# Substitutions in a minibinder against a probable inosine/xanthosine triphosphatase

The target, a Bacillaceae protein or one domain of it: MKTIAVGTKNEAKIAAVRAVFGETGDRLVPLEVPSGVSRQPLSDEETRRGAIERAKRALEAIEADIGIGLEGGVMNIDGQWWLCNWGALIDRNGMTVAAGGARLALPPELGAGLEAGRELGELMEEYTGRRNIRTKEGAIGVFTNGRIDRAAMFSHIVALLAGQYEFFCQNGPFTV

The starting binder, 67 residues: NDDLDEEESSLKSSIDNLIDYLIDLFEELEKNPGGDDAPEIIELIIVAITVIIELLIRLRIVQARKQ

Predicted starting complex, target first:
């Protein structure tokens, strides 16, 4: 039986971890931890660093067996803004897994706000005229017509982390 | 050796962090005692207490090995 620290109190992210790890009988402890990056990451690399830092801090905060971090962000590719996200899993032995999730184009109207450091959830409330968009649907939900919500987006990442972690435990990590 | 000292310090810090987390959970429950999320908060409280107990047992073992 393992204790899994999840480096967030965000409900959609916690639900994603529970959906993948809940069947194993492992214990989940969600904890707010610093990401070490900006509140709204503005690049794929910054988003990845935030996920890894959250996993590290969660693992260390409570002597966990596994730390998990999930970070949402945005990135600019050829002048166009995209939603991006990353997850990371680190165990007590230092084995590290990271996985990238969904990429989705964002409308250019959001660009000025994103460059000014405003969070995507706030901008989505303005764009749609709806409150609480960031906690349930997210930009992913709005721009996929509800085919994918935030929980589904993060569940895919957590499944990638769990599967690759299991593979590495059985076969060793990839070496370059 | 220094490994036991580091383990003791880490266990104490982890217990403190979990106690702070547990206090936050009780405060959240007190804000909305009849809220729809109260069963989930209670479950999280039980898990946190369970982990604290296990860490306290490990701490006592480490302290005994240092003597």

The site combines a strand, target residues R27 to P30, with a helix end and loop, target residues A61 to E63. Binder helix 1 meets it through S10, L11, S14, N17, L18, Y21 and D24, and helix 2 through L44, V47, V51, E54 and R58. All complexes here are modelled, so structures and binding outcomes are predictions, not measurements.

Each mutant is built on and compared with the reference, the best design so far. Residues belong to the binder unless marked as the target's.

## E54K

Will the target be bound less tightly after E54K, as modelled?

Prediction: Yes, far less tightly. E54, on helix 2, forms a salt bridge with target R27, and the mutant has no reliable pose. Lysine presumably turns attraction into repulsion. E54 stays.

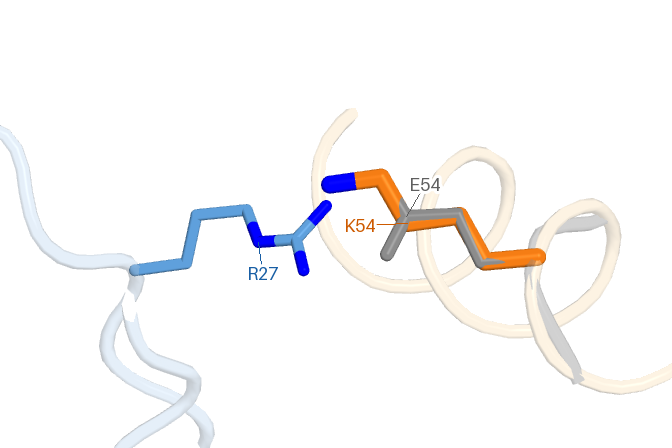
E54K laid onto the reference pose near target R27, with the old side chain gray, the new one orange and target residues blue. The close-ups each come from a single predicted structure, whose polar contacts are dashed; the text goes by what most predictions agree on, which may be fewer bonds.

## L44F

What is the computed verdict on L44F: tighter, looser or the same binding?

Prediction: Tighter. Leucine on helix 2 rests against target P30, while phenylalanine also reaches target L28. The broader ring probably covers more of this nonpolar patch. This mutant becomes the reference.

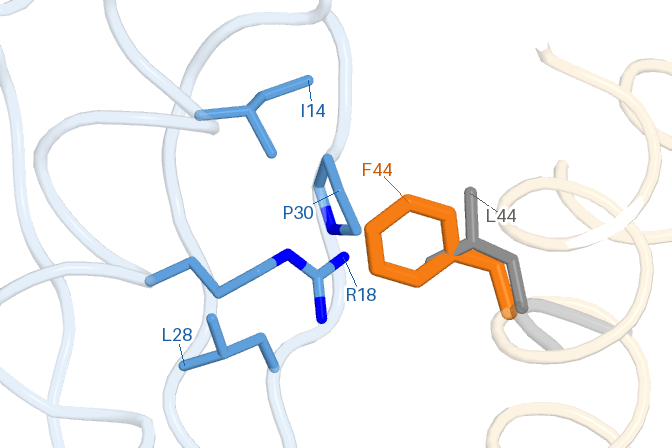
L44F with target I14, R18, L28 and P30.

## L18F

Does L18F leave the predicted affinity intact?

Prediction: No, it drops sharply. L18, on helix 1, sits against target I62, and with phenylalanine the binder cannot be placed with confidence. Both residues are hydrophobic, so the ring's size or shape is the likely problem. L18 stays.

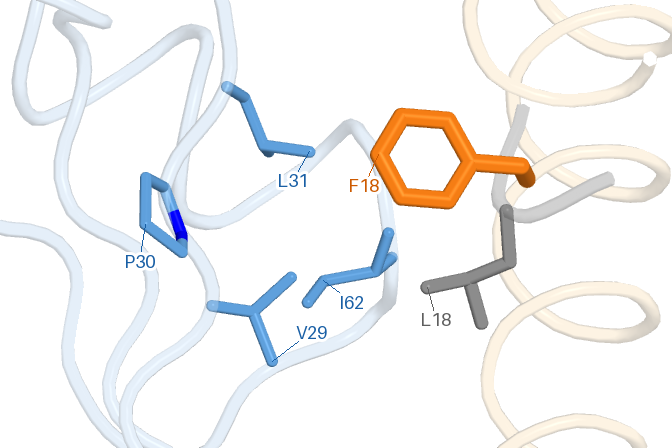
L18F with target V29, P30, L31 and I62.

## F44W

Does F44W show enhanced predicted affinity over the reference?

Prediction: No, greatly diminished. F44 lies on target L28 and P30, but tryptophan yields no dependable complex. Its double ring may exceed the room available, and F44 is kept.

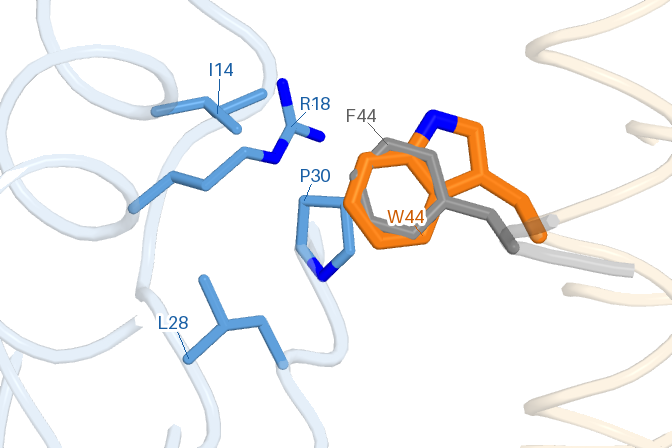
F44W with target I14, R18, L28 and P30.

## R58N

Should we expect the target to be bound less tightly after R58N?

Prediction: Yes, less tightly. R58, on helix 2, pairs with target E63 while lying near the positive target R92. Asparagine holds no lasting contact, and F44 slips off target L28, although V51 gains packing on target R27. The salt bridge seems worth the nearby repulsion, and R58 stays.

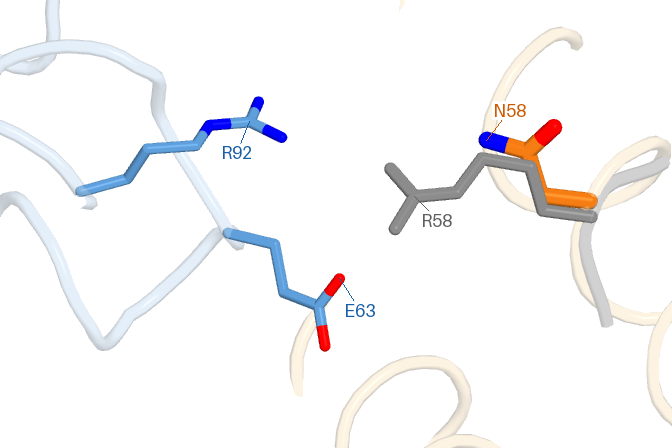
R58N with target E63 and R92.

## S10Y

Is modelled binding tighter, looser or the same with S10Y?

Prediction: Looser. S10, on helix 1, hydrogen-bonds to target E63. Tyrosine merely leans on that glutamate, and L11 loses its own contact with it. Packing is apparently a poor replacement for a polar bond here, so the mutant is dropped.

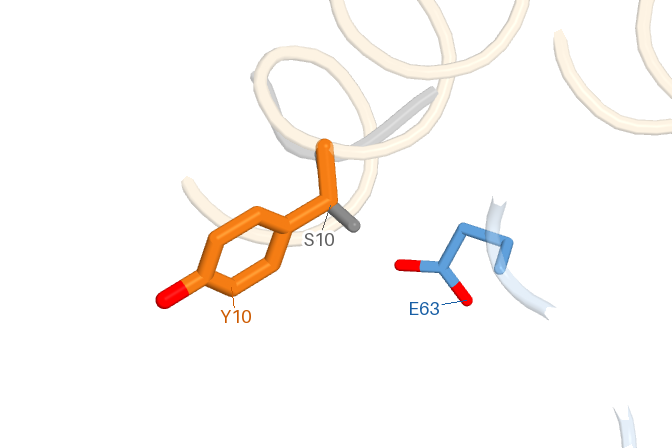
S10Y with target E63.

## T50E/V51I

Does T50E/V51I leave the computed affinity unchanged?

Prediction: No, it increases. On helix 2, V51 only grazes target T3 and R27 in the reference, whereas the longer isoleucine packs against that arginine. Position 50 just brushes target R27 before and after, though glutamate brings a complementary charge. Either substitution could be responsible, and F44 loses target L28 along the way. Both enter the reference.

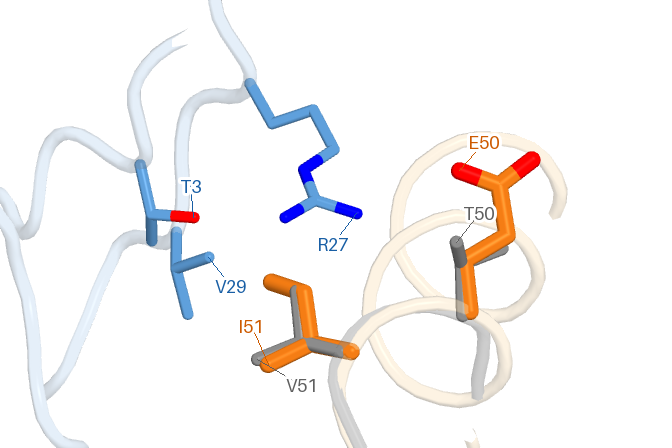
T50E/V51I with target T3, R27 and V29.

## S14A/F44Y

Is S14A/F44Y predicted to have higher affinity than the reference?

Prediction: No, comparable. A14, on helix 1, keeps serine's packing on target I62 and E63 but loses its hydrogen bond to the latter's backbone. Y44 stays on target P30 and adds a hydrogen bond to target R18. Elsewhere, D24 loses its salt bridge to target K9, D37 leaves the like-charged target E11, and R58 nears target R92. Gains and losses may cancel, and the reference stands.

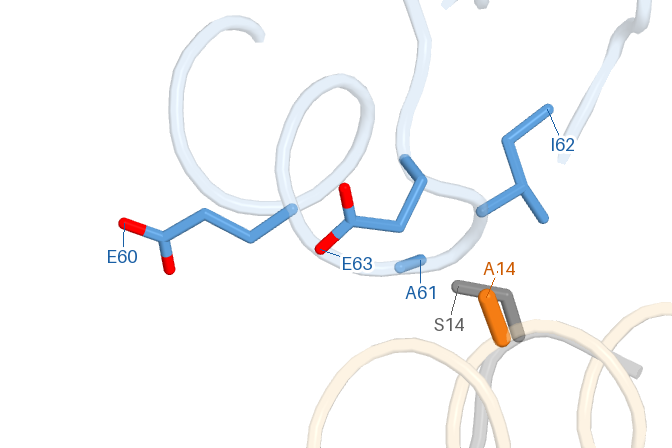
S14A with target E60, A61, I62 and E63.

## S13T/I51A

Will the modelled hold on the target weaken after S13T/I51A?

Prediction: Yes, greatly. Alanine gives up isoleucine's packing on target R27, and position 13, on helix 1, loses its faint touch on target A61. The D24 bridge to target K9 also goes, while E54 and R58 approach like charges, target D65 and R92. A gap at position 51 is a plausible cause, though S13T may contribute. Neither is kept.

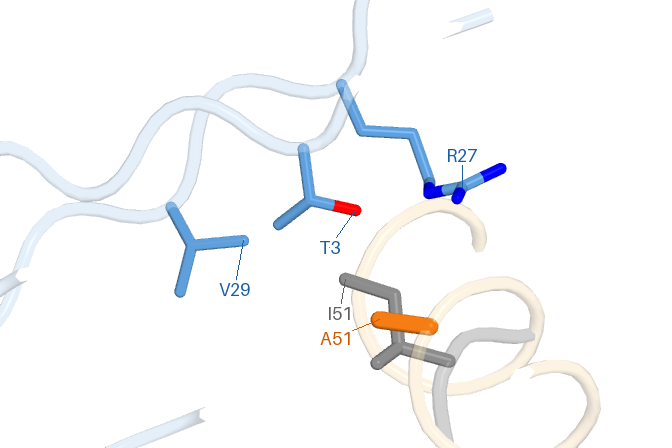
I51A with target T3, R27 and V29.

## F44H/R58V

Which way does F44H/R58V move predicted binding: tighter, looser or neither?

Prediction: Much looser, with no trustworthy pose. Histidine puts a more polar ring where F44 meets target P30, and valine cannot replace the R58 salt bridge to target E63. Losing R58 is already unfavorable in R58N, but the share of F44H is unknown. Both are discarded.

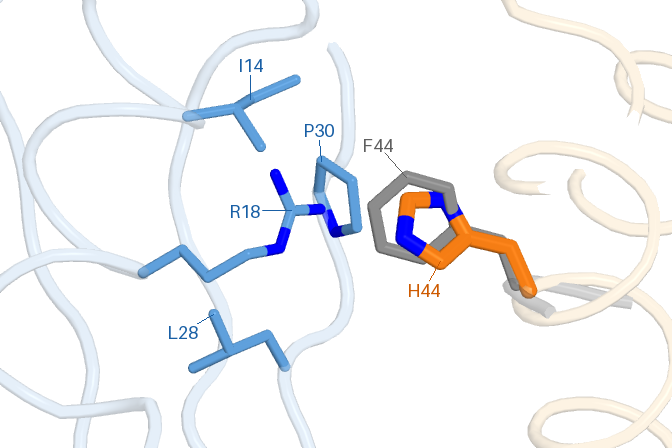
F44H laid onto the reference pose, with target I14, R18, L28 and P30.

## Y21R/E54M

Does the predicted affinity survive Y21R/E54M?

Prediction: No, it falls steeply. Y21, on helix 1, spreads across target K9, V29, P30 and L31, and E54 pairs with target R27. The mutant has no credible placement. It trades a broad ring for a positive charge near a lysine and also removes a salt bridge, either of which could be costly. The reference is unchanged.

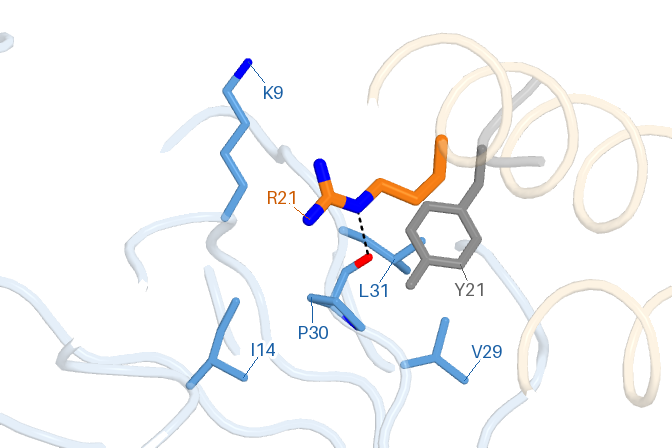
Y21R with target K9, I14, V29, P30 and L31.

## E54G

Does E54G improve on the computed affinity of the reference?

Prediction: No, it is greatly diminished. Glycine loses the salt bridge to target R27, and L11 comes away from target E63. Unlike lysine, glycine adds no repulsion, which suggests the acid itself matters, although glycine may also loosen the helix. E54 stays.

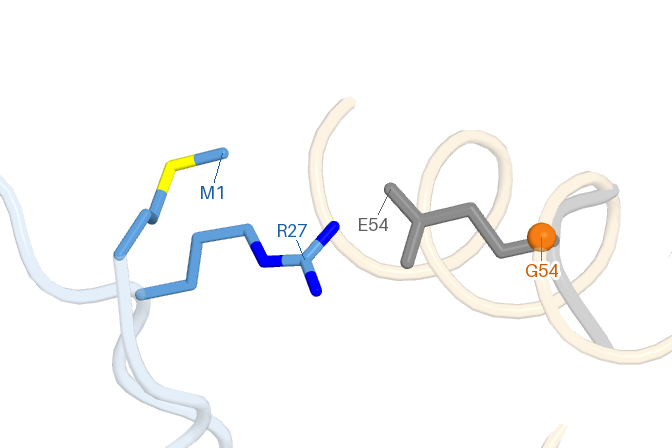
E54G with target M1 and R27.

## S14L/V47D

Is the target expected to be bound less tightly after S14L/V47D?

Prediction: Yes, far less tightly, and the pose is uncertain. In the reference, S14 nestles against target I62 and E63, and V47 on helix 2 lies against target R27. Leucine may crowd the serine's space, or aspartate may pay for partial burial despite the nearby arginine. The effects cannot be separated, and neither substitution is kept.

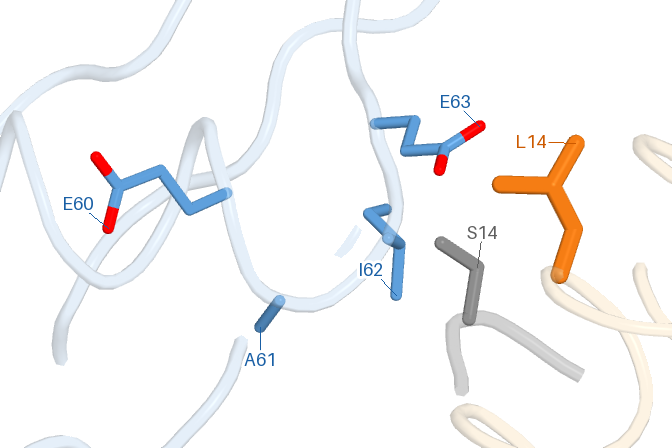
S14L with target E60, A61, I62 and E63.

## S10R

What is the modelled verdict on S10R: tighter, looser or the same?

Prediction: Tighter. Arginine replaces serine's hydrogen bond to target E63 with both packing and a salt bridge. Since tyrosine supplies packing alone and fares worse than serine, the charge probably makes the difference. R10 joins the reference.

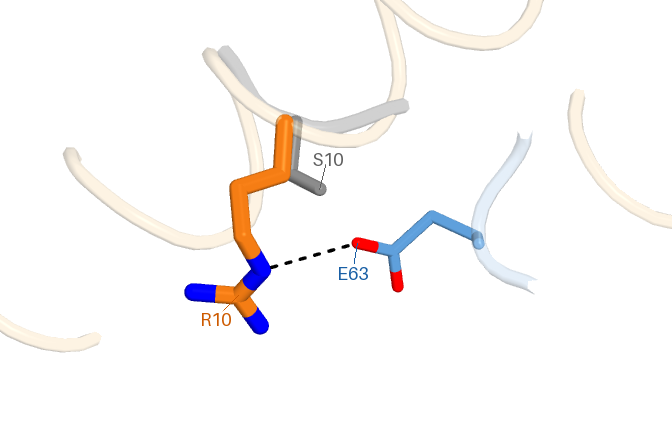
S10R with target E63.

## D37K

Is predicted affinity intact after D37K?

Prediction: Yes, it is about the same. D37, on helix 2, lies near the like-charged target E11, and lysine turns this into a salt bridge. The contacts do not explain the lack of gain, though an exposed ion pair may be worth little in water. D37 stays.

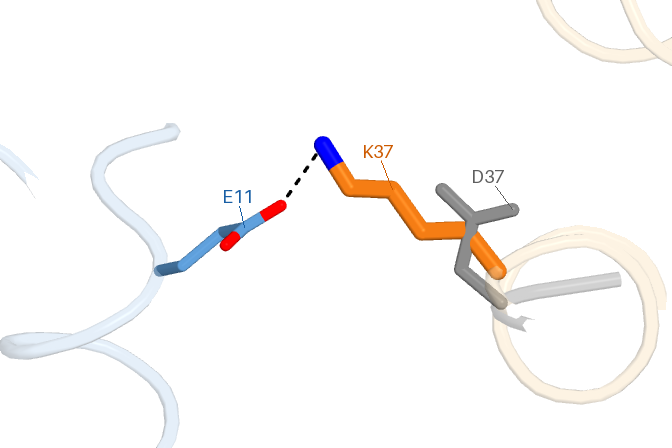
D37K with target E11.

## L55F/R58Y

Does L55F/R58Y enhance the modelled affinity?

Prediction: No, it is much diminished. On helix 2, F55 packs on target I62, which leucine only skims, and Y21 gains a hydrogen bond to the backbone of target P30. But Y58 loses the salt bridge to target E63, S14 loses its bond to that residue's backbone, and E50 loses a bridge it makes to target R27 in the reference. The polar losses probably dominate, and both substitutions are dropped.

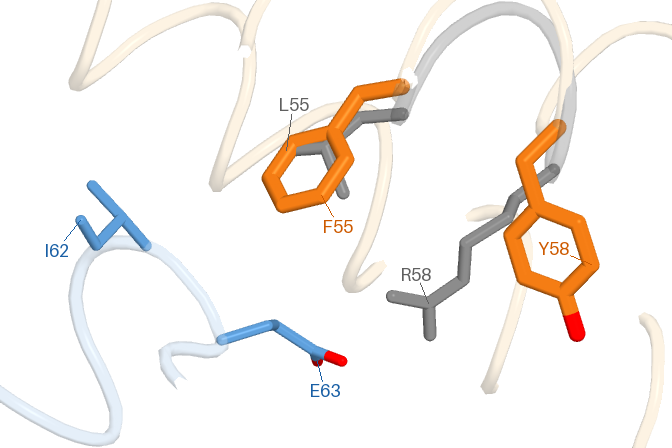
L55F/R58Y with target I62 and E63.

## V47N/I51H

Will V47N/I51H loosen the predicted grip on the target?

Prediction: No, it tightens. N47 keeps valine's packing on target R27 and adds a hydrogen bond to the backbone of target L28. H51 leaves target R27 to pack on target T3 and I62, hydrogen-bonding to that threonine and to the backbone of target I62 and E63.

Meanwhile, Y21 bonds to the backbone of target P30 and E50 packs on target R27, although D24 loses target K9 and E54 nears target D65. Polar side chains likely succeed here by finding partners while still filling space. Neither is tested alone, and both are carried forward.

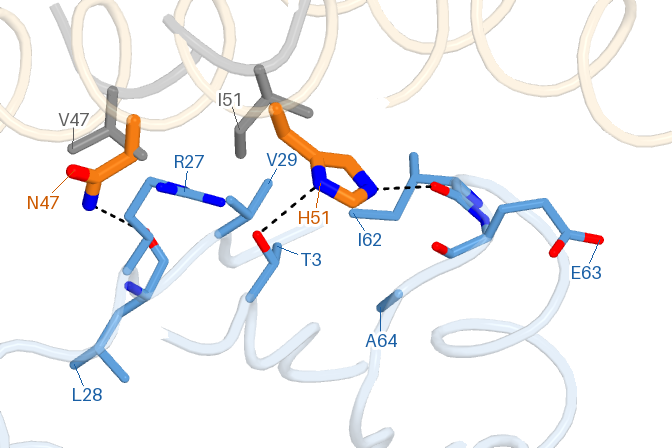
V47N/I51H with target T3, R27, L28, V29, I62, E63 and A64.

## S13A/L18E

Is computed binding tighter, looser or the same with S13A/L18E?

Prediction: Far looser, with no convincing pose. S13 has no lasting target contact in the reference, whereas L18 rests on target I62. An acid against that hydrocarbon side chain is the likelier culprit, though the pair does not isolate it. Both are discarded.

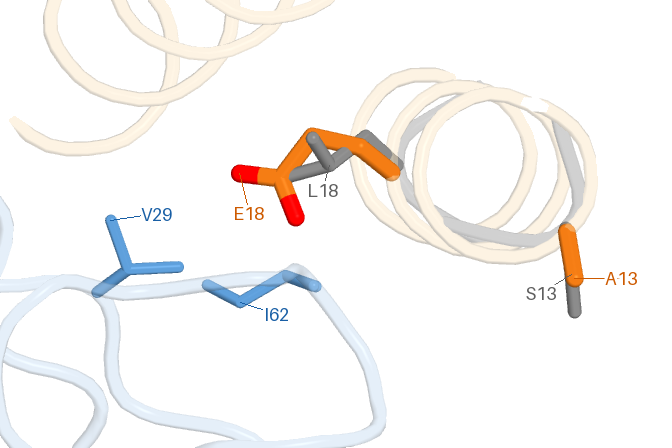
S13A/L18E laid onto the reference pose, with target V29 and I62.

## What this target wants from a binder

The best design carries S10R/L44F/V47N/T50E/V51H. It has a confidently modelled interface and is predicted to bind far better than the start.

Its sequence: NDDLDEEESRLKSSIDNLIDYLIDLFEELEKNPGGDDAPEIIEFIINAIEHIIELLIRLRIVQARKQ

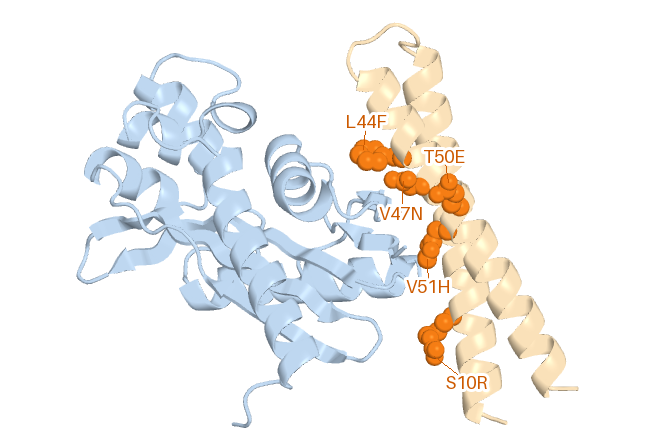
The whole final complex, with the target pale blue, the binder pale orange and side chains that differ from the start as orange spheres.

The predictions favor opposite charges around target R27 and E63. E54, joined by E50, pairs with the first, while R10 and R58 pair with the second. In the final model, E28 also bridges to target K9, and E40 and E43 to target R18, though these positions are untested.

For the nonpolar surface, they favor well-fitted side chains: leucine at 18 against target I62, tyrosine at 21 across target V29 to L31, and phenylalanine at 44 on target L28 and P30. The target's exposed backbone suits small or medium hydrogen-bonding residues: S14 and N17, with N47 and H51 as a pair.

The predictions argue against removing the charges at 54 or 58, and against tyrosine at 10, phenylalanine at 18 or tryptophan at 44. Paired substitutions also cast doubt on an acid at 18, leucine at 14, arginine at 21 and alanine at 51. An extra salt bridge, as position 37 shows, need not improve predicted binding.